Nanobody Recognition of a Cytochrome c Surface around Cys38

Cys38 is the most distinctive residue of the site studied here: it belongs to the Cys-X-X-Cys-His motif through which c-type cytochromes hold their haem. The target is a class IC cytochrome c from Alphaproteobacteria, and around Cys38 it offers greasy side chains (Ile34, Ile37, Leu84, Ile85, Met88), serines in a nearby loop, and the acidic residues Glu32 and Asp93. The binder is a nanobody, numbered sequentially along its chain. All structures are computed, and every change in binding described below is a model's forecast, not a laboratory observation.

Target sequence: MYNFYKILIFVLLLFSNASYADDSAKGKLVAEGICSICHGINGIASSAGNSALVPNLIAQNKLYLIEKLNSYKNGKIEHHQMSLIAQMLSDDDIKNVAEWYSSIEIDIITEIEPLDY

Starting binder: EVQLVESGGGLVQPGGSLRLSCAASGFTFGTYFMAWFRQAPGKEREGVSGISSAGGSTYYADSVKGRFTISSDNAKNTVYLQMNSLRPEDTAVYYCARFELDDDSGNYYSTKEYWGKGTLVTVSS

Co-folded model of the target and the binder:
Amino acid sequence: MYNFYKILIFVLLLFSNASYADDSAKGKLVAEGICSICHGINGIASSAGNSALVPNLIAQNKLYLIEKLNSYKNGKIEHHQMSLIAQMLSDDDIKNVAEWYSSIEIDIITEIEPLDY
Amino acid sequence: EVQLVESGGGLVQPGGSLRLSCAASGFTFGTYFMAWFRQAPGKEREGVSGISSAGGSTYYADSVKGRFTISSDNAKNTVYLQMNSLRPEDTAVYYCARFELDDDSGNYYSTKEYWGKGTLVTVSS
């Protein structure tokens, strides 16, 4: 009786962890397939010195990304390219790609750079 | 230069099938996204299906998922849209498009867009 209960709890924990890893892995596939052409795989825009036209997505808030993509998809906000692209994304694609870009960690360098030659 | 030529449109009865082709030429090696869009009379253009150059990942609008299949033939530089179980609401001019990052020096661009002239699909009794 006690061992059965432990086995059930352990199984539930395994499913929960697999769900998060699966979302990010699926999100990377969406990013590779369509987003990275303009935004980069890591959310650093590939435009030569002109990131003002294509925004970086790296480490952006997940819910912000979801809301923005849904707004393009449903026509609440119009953009000549993103409105067309977002219409081809499923709700799962949107959730998953938002997980991918939002999960990328960045650091701030606050030290004076050492002298290099 | 990139040129896109659609073909395969026509008149078909509800429940019927059509296969659209988009022959592409003038592009160089690189990363791109190609897609089908449609515009019914008096309506805004909408996304239908897309395919990426990397690994052949496919994307579908909710309204066509399960009925339409996008594919590519790299040897012919052609993208196809197989449309099955067609409905009257699928009636539209279908456009092939290609998206690339604009790499033009000295100018500000987000993405180069190339569009075909479209092919008419009519689903009617």

In the starting model, the binder's first loop places Phe33 on the target's Ile34, Ile85 and Met88. Its second loop sets Tyr59 against Gly33, Ile34 and Leu89, and its third loop brings Thr111 to Cys38 and Gln81. Framework residues Phe37 and Trp115 cover Leu84. Each round tests its swaps together on the reference, the best design so far, and they are kept only if the prediction improves.

1. The first round combines tyrosine 32 to threonine with tyrosine 59 to lysine. In the reference, Tyr32 only brushes the target's Ile37, while Tyr59 packs against Gly33, Ile34 and Leu89. Relative to the reference, the pair is predicted to weaken the association with the target, and the reference stands. The model places neither new side chain with confidence. Lysine's charge and lack of an aromatic ring probably suit this greasy patch poorly.

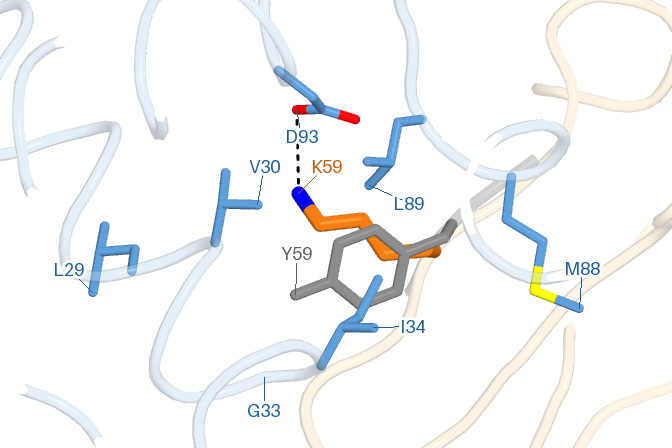
Tyrosine 59 to lysine, with the old side chain in gray, the new one in orange and target residues including Gly33, Ile34 and Leu89 in blue. The close-ups each come from a single predicted structure, whose polar contacts are dashed; the text follows the consensus of the predictions, so the two can differ.

2. This round joins phenylalanine 33 to glycine, tyrosine 109 to phenylalanine and serine 110 to alanine. Phe33 rests on the target's Ile34, Ile85 and Met88; in the third loop, Tyr109 grazes Ser47 and Leu53, and Ser110 has no steady partner. The complex bearing all three swaps is likely much looser than with the reference, which is retained. No reliable pose shows what replaces the old contacts. Glycine has no side chain to fill the space of phenylalanine, a plausible cause that the companion swaps leave unproven.

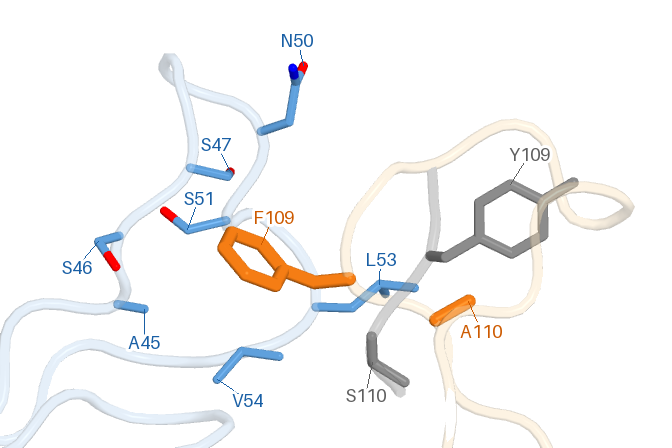
Tyrosine 109 to phenylalanine and serine 110 to alanine, near the target's Ser47 and Leu53.

3. Here phenylalanine 33 becomes leucine, glycine 50 becomes aspartate and threonine 111 becomes tryptophan. Phe33 has the contacts just described, Gly50 lies at the edge of Met88, and Thr111 packs on Cys38 and hydrogen-bonds to Gln81. If these swaps are made, binding to the target is likely to be comparable, so none is carried forward. Leu33 touches its neighbours only lightly, but Asp50 packs on Ile34 and Met88, and Trp111 covers Ile37, Cys38 and Gln81. Tyr59 gains hydrogen bonds to Asp93 and the backbone of Met88, while Ser52 leaves Gly33 and Asp62 loses its salt bridge with Lys73. The larger tryptophan perhaps offsets the smaller leucine.

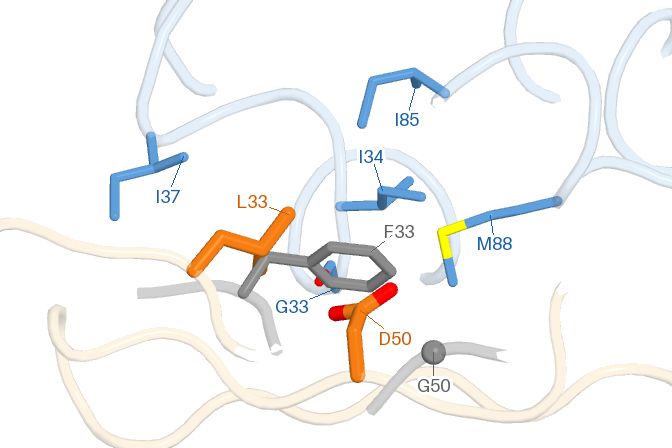
Phenylalanine 33 to leucine and glycine 50 to aspartate, beside the target's Ile34, Ile85 and Met88.

4. Phenylalanine 33 to alanine is now paired with serine 52 to alanine. The reference has Phe33 on Ile34, Ile85 and Met88, and Ser52, in the second loop, against Gly33. Relative to the reference, this pair is predicted to weaken the association with the target, and neither swap is kept. The model gives no dependable placement for either alanine. The small side chain at 33 probably leaves much of the greasy surface uncovered.

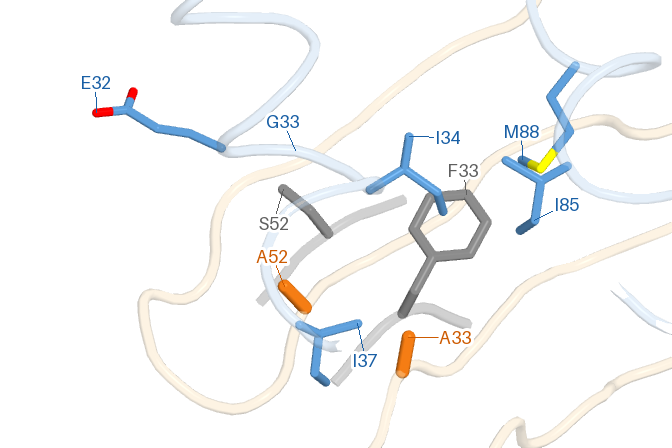
Phenylalanine 33 to alanine and serine 52 to alanine, near the target's Gly33, Ile34 and Met88.

5. Three swaps enter together: threonine 31 to phenylalanine, tyrosine 59 to aspartate and tyrosine 108 to phenylalanine. Thr31 lightly meets the target's Ile37, Tyr59 packs on Gly33, Ile34 and Leu89, and Tyr108 skirts Asn50 and Leu53. The complex carrying them is likely much looser than with the reference, which remains in place. Their new positions are too uncertain to interpret. A negative charge at 59, among greasy residues and near Asp93, is a likely contributor.

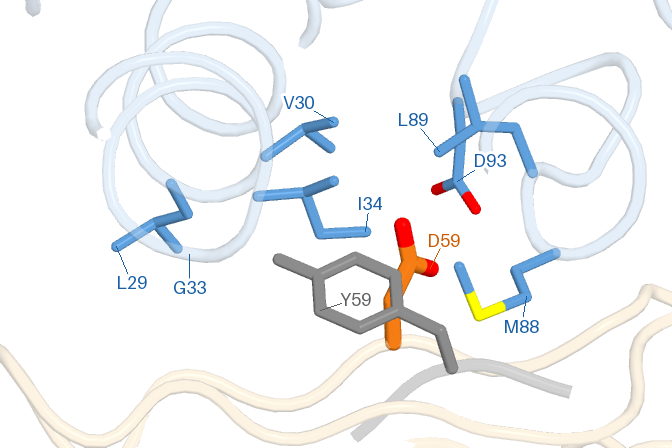
Tyrosine 59 to aspartate, with the target's Gly33, Ile34, Leu89 and Asp93.

6. The third loop alone changes here: glutamate 100 to aspartate, tyrosine 109 to asparagine and serine 110 to glycine. Glu100 only grazes the target's Ile37, Tyr109 touches Ser47 and Leu53 weakly, and Ser110 contacts nothing steadily. If the three swaps are made, binding is likely to be comparable, and the reference is unchanged. Asn109 hydrogen-bonds to His79 and packs on His79, His80 and Gln81, while Asp100 and Gly110 find no steady contact. Polar asparagine seems at home among these polar neighbours, though without a predicted overall benefit.

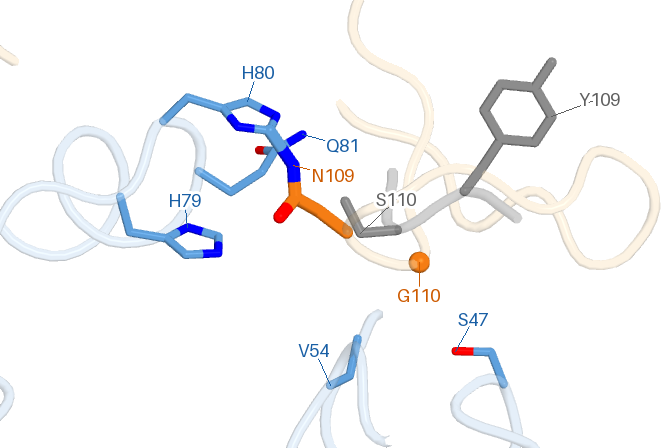
Tyrosine 109 to asparagine and serine 110 to glycine, with the target's His79, His80 and Gln81 and the old binder laid onto the new pose.

7. Tyrosine 108 to histidine accompanies tyrosine 109 to valine. Both tyrosines sit at the rim of the interface, the first lightly against the target's Asn50 and Leu53, the second against Ser47 and Leu53. Relative to the reference, the pair is not predicted to alter the association with the target, and it is not adopted. His108 has no steady partner and Val109 merely brushes Ser46. The original side chains probably contributed little, so there was little to lose.

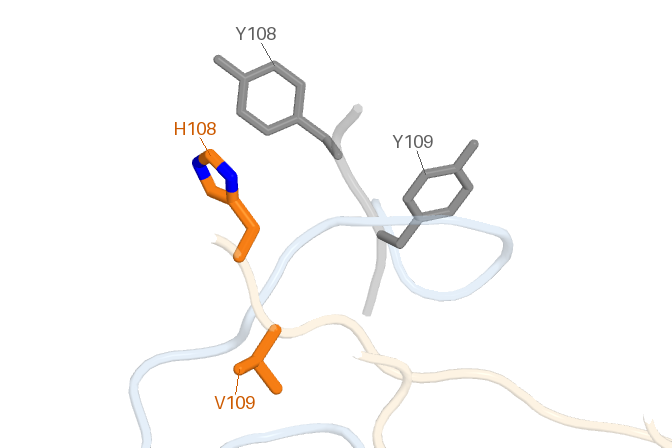
Tyrosine 109 to valine and tyrosine 108 to histidine, with the old binder laid onto the new pose and no target residue close enough to be drawn.

8. In the second loop, glycine 50 becomes arginine and tyrosine 59 becomes isoleucine. Gly50 slightly touches the target's Met88, and Tyr59 packs on Gly33, Ile34 and Leu89. The complex with both swaps is likely much looser than with the reference, which is kept. No trustworthy pose emerges. Isoleucine is greasy but lacks tyrosine's ring and hydroxyl, so greasiness alone may not satisfy position 59; arginine's share remains unknown.

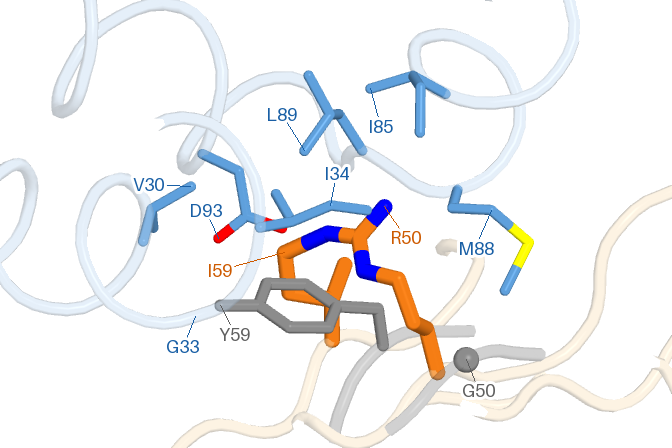
Tyrosine 59 to isoleucine and glycine 50 to arginine, near the target's Ile34, Met88 and Leu89.

9. This round groups tyrosine 59 to glycine, leucine 101 to valine and tyrosine 109 to asparagine. Tyr59 packs on the target's Gly33, Ile34 and Leu89; Leu101 lies lightly by Ile37, and Tyr109 by Ser47 and Leu53. If all three are made, binding is likely to be poorer, and the reference holds. The model does not settle the new side chains. Glycine removes the whole tyrosine side chain, probably the largest single loss of packing here.

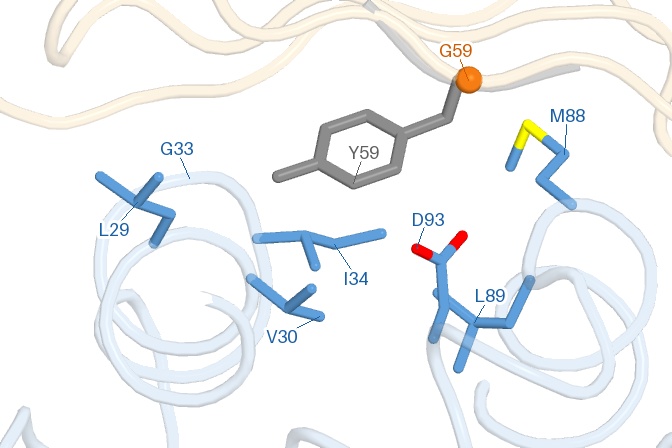
Tyrosine 59 to glycine, with the target's Gly33, Ile34 and Leu89 and the variant laid onto the earlier design's pose.

10. Phenylalanine 33 to alanine returns, now with threonine 111 to leucine. Phe33 covers the target's Ile34, Ile85 and Met88, while Thr111 packs on Cys38 and hydrogen-bonds to Gln81. Relative to the reference, the pair is predicted to weaken the association with the target greatly, so both swaps are dropped. Neither new contact set can be read with confidence. Leucine's side chain cannot hydrogen-bond to Gln81, which may add to the loss of bulk at 33.

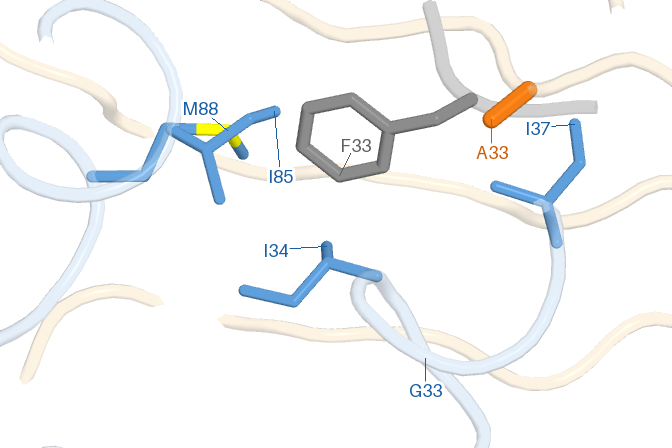
Phenylalanine 33 to alanine, with the target's Ile34, Ile85 and Met88.

11. Phenylalanine 33 to leucine is tested with aspartate 103 to tyrosine. Phe33 has its usual three partners, and Asp103, in the third loop, has no steady target contact. The complex bearing both swaps is likely tighter than with the reference, and it becomes the new reference. The binder shifts: Leu33 packs on Ile34 alone, Ser57 reaches Glu32, and Tyr59 hydrogen-bonds to Asp93 and the backbone of Met88. Ser52 leaves Gly33, and the salt bridge from Asp62 to Lys73 is lost. Since Tyr103 itself makes no steady contact, these contacts do not fully explain the gain.

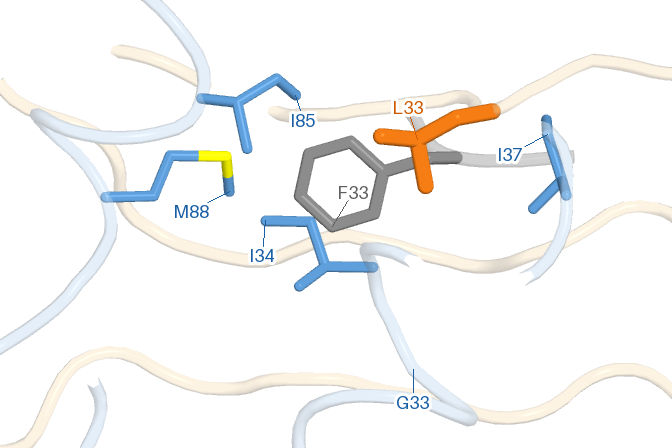
Phenylalanine 33 to leucine, with the target's Gly33, Ile34, Ile37, Ile85 and Met88.

12. On this new reference, alanine 54 becomes isoleucine, leucine 101 proline and tyrosine 108 aspartate. Leu101 packs on the target's Val54; Ala54 and Tyr108 have no steady contact. If these swaps are made, binding is likely to be better, and all three are carried forward. Ile54 now packs on Ile37 and Pro101 on Cys38, while Asp108 stays clear of the target. Glu100 gains a hydrogen bond from its backbone to Gln81, and Tyr109 meets His80. The larger, greasy isoleucine plausibly suits Ile37, but the three effects are not separated.

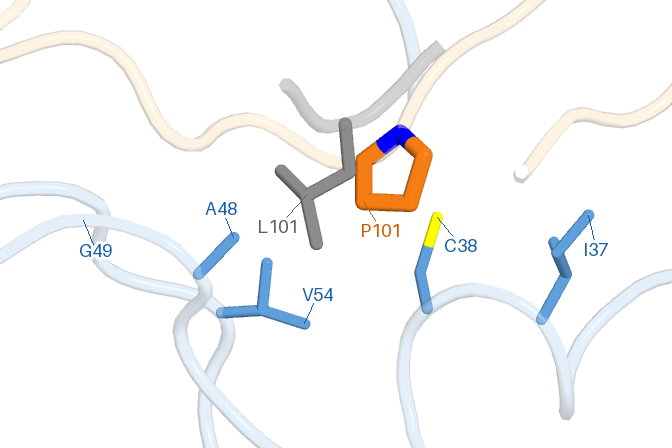
Leucine 101 to proline, with the target's Ile37, Cys38 and Val54.

13. Threonine 31 to aspartate is combined with serine 57 to valine. Thr31 packs on the target's Ile37 and Ser57 on Glu32. Relative to the reference, the pair is predicted to weaken the association with the target severely, and neither is kept. The variant has no firmly placed pose. A negative charge beside greasy Ile37 is a reasonable suspect, though valine's part cannot be excluded.

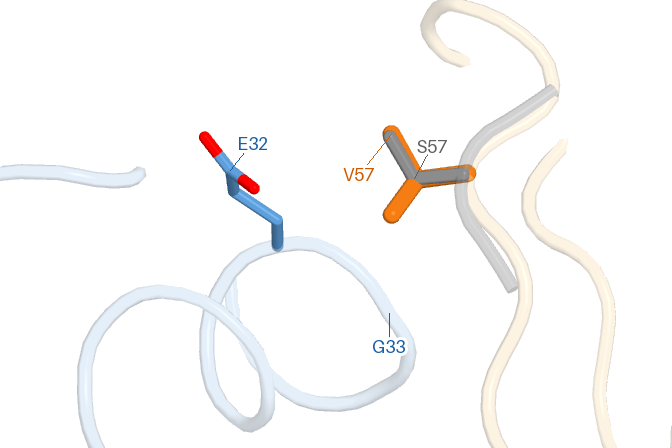
Serine 57 to valine, with the target's Glu32 and Gly33 and the variant laid onto the earlier design's pose.

14. Serine 52 becomes histidine, tyrosine 59 phenylalanine and aspartate 102 asparagine. Ser52 lightly touches the target's Glu32, Gly33 and Ile37, and Asp102 touches Leu53, Val54 and Gln81. Tyr59 packs broadly, from Val30 to Asp93, and hydrogen-bonds to Asp93 and the backbone of Met88. The complex with these swaps is likely much looser than with the reference, which is retained. His52 gains packing and a hydrogen bond to the backbone of Glu32, yet the binder shifts, and Thr31 and Ser57 lose their contacts. Phe59 keeps Val30, Gly33 and Ile34 but, lacking a hydroxyl, cannot make tyrosine's hydrogen bonds, a probable part of the loss.

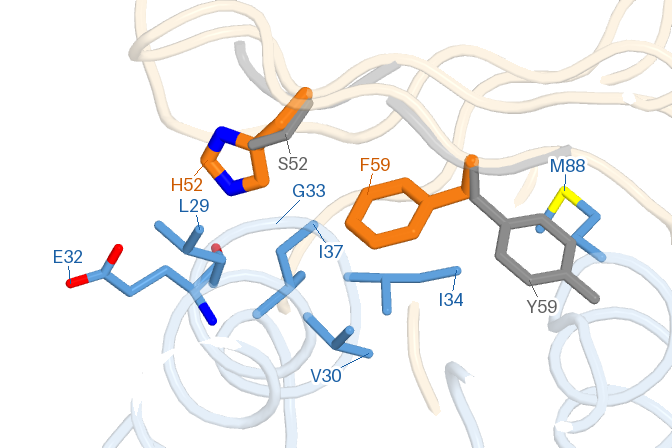
Tyrosine 59 to phenylalanine and serine 52 to histidine, with the target's Glu32, Gly33, Ile34 and Met88 and the old binder laid onto the new pose.

15. Two first-loop swaps follow: threonine 31 to proline and tyrosine 32 to phenylalanine. Thr31 packs on the target's Ile37, which Tyr32 only grazes. If both are made, binding is likely to be better, and together they enter the reference. Pro31 and Phe32 each touch Ile37 lightly. The clearer gains lie at Tyr103, which now hydrogen-bonds to Ser46, packs on Ser51 and bonds to it through its own backbone; Tyr109 leaves His80. Lower polarity beside Ile37 may help, but the direct contacts are too slight to show it.

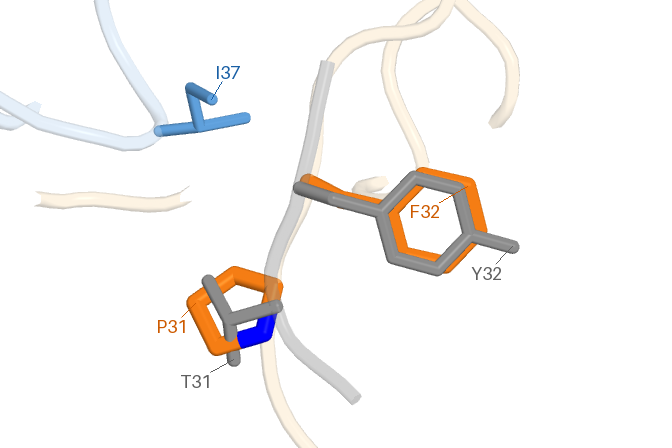
Threonine 31 to proline and tyrosine 32 to phenylalanine, with the target's Ile37.

16. Serine 57 to arginine is paired with tyrosine 103 to proline. Ser57 packs on the target's Glu32. Tyr103 packs on Ser47, Ser51 and Val54, and hydrogen-bonds to Ser46 and the backbone of Cys38, with a further backbone bond to Ser51. Relative to the reference, the pair is predicted to weaken the association with the target greatly, and it is rejected. The binder shifts, Arg57 moves to Leu29, and Pro103 has no steady contact. Proline has neither the aromatic ring nor the hydroxyl of tyrosine, which probably accounts for part of the loss.

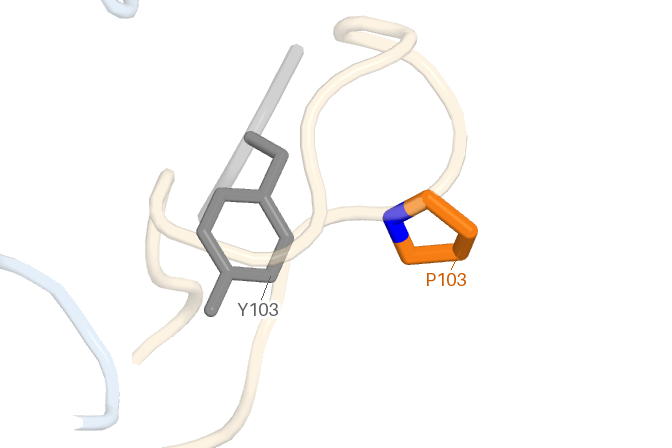
Tyrosine 103 to proline, with the old binder laid onto the new pose and no target residue close enough to be drawn.

17. This round reverses two earlier changes, phenylalanine 32 to tyrosine and proline 101 to leucine. Phe32 grazes the target's Ile37, and Pro101 packs on Ile37 and Cys38. The complex bearing both is likely looser than with the reference, which stays unchanged. Tyr32 still only grazes Ile37, and Leu101 keeps Cys38 but not Ile37. Nearby, Asp102 loses its hydrogen bond to His80, and Tyr103 loses the one to Ser46 and its packing on Ser47. These losses fit the result, though side-chain size and polarity do not plainly explain them.

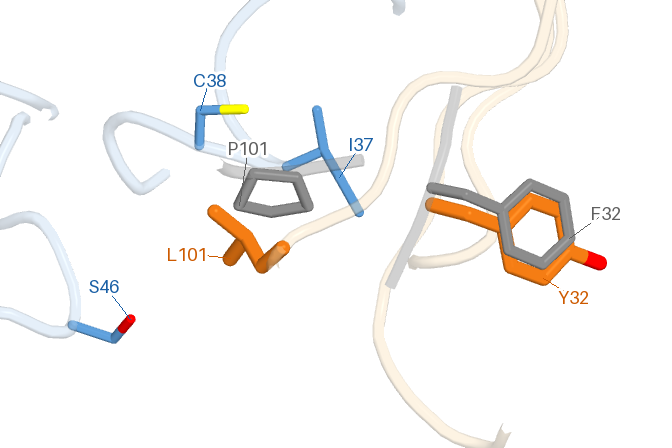
Proline 101 to leucine and phenylalanine 32 to tyrosine, with the target's Ile37, Cys38 and Ser46.

The best design overall is the reference set in round 15. It carries proline 31, phenylalanine 32, leucine 33, isoleucine 54, proline 101, tyrosine 103 and aspartate 108, and is predicted to bind far more tightly than the starting binder. Its modelled interface is only moderately certain.

Final binder: EVQLVESGGGLVQPGGSLRLSCAASGFTFGPFLMAWFRQAPGKEREGVSGISSIGGSTYYADSVKGRFTISSDNAKNTVYLQMNSLRPEDTAVYYCARFEPDYDSGNDYSTKEYWGKGTLVTVSS

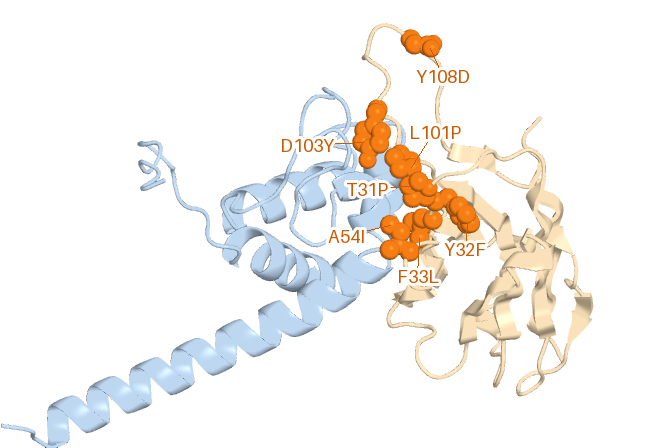
The whole final complex, with the target in pale blue, the binder in pale orange and the side chains that differ from the start as orange spheres.

What this target wants, so far as the predictions show, is a greasy centre framed by well-placed polar contacts. Position 59 carries much of the interface and favors tyrosine: lysine, aspartate, isoleucine, glycine and phenylalanine all appear in poorer combinations, though never alone. Its ring covers Gly33 and Ile34, and its hydroxyl reaches Asp93 and the backbone of Met88. Position 33 accepts leucine, whereas alanine and glycine occur only in weaker sets, so a medium-sized greasy side chain is the safer choice.

At 103, the predictions favor a tyrosine that can both pack and hydrogen-bond in the serine-rich loop near Cys38. Isoleucine 54 and proline 101 suit the surface around Ile37 and Cys38, although each arrived in company. Beside Ile37, proline 31 and phenylalanine 32 belong to the best design, while a charge at 31 is best avoided. Serine 57, next to Glu32, is prudently left alone, since valine and arginine both coincide with large predicted losses. Position 109 looks more forgiving, as asparagine and valine each appear in sets that leave predicted binding unchanged. The framework residues Phe37 and Trp115, never varied here, continue to cover Leu84 and merit keeping.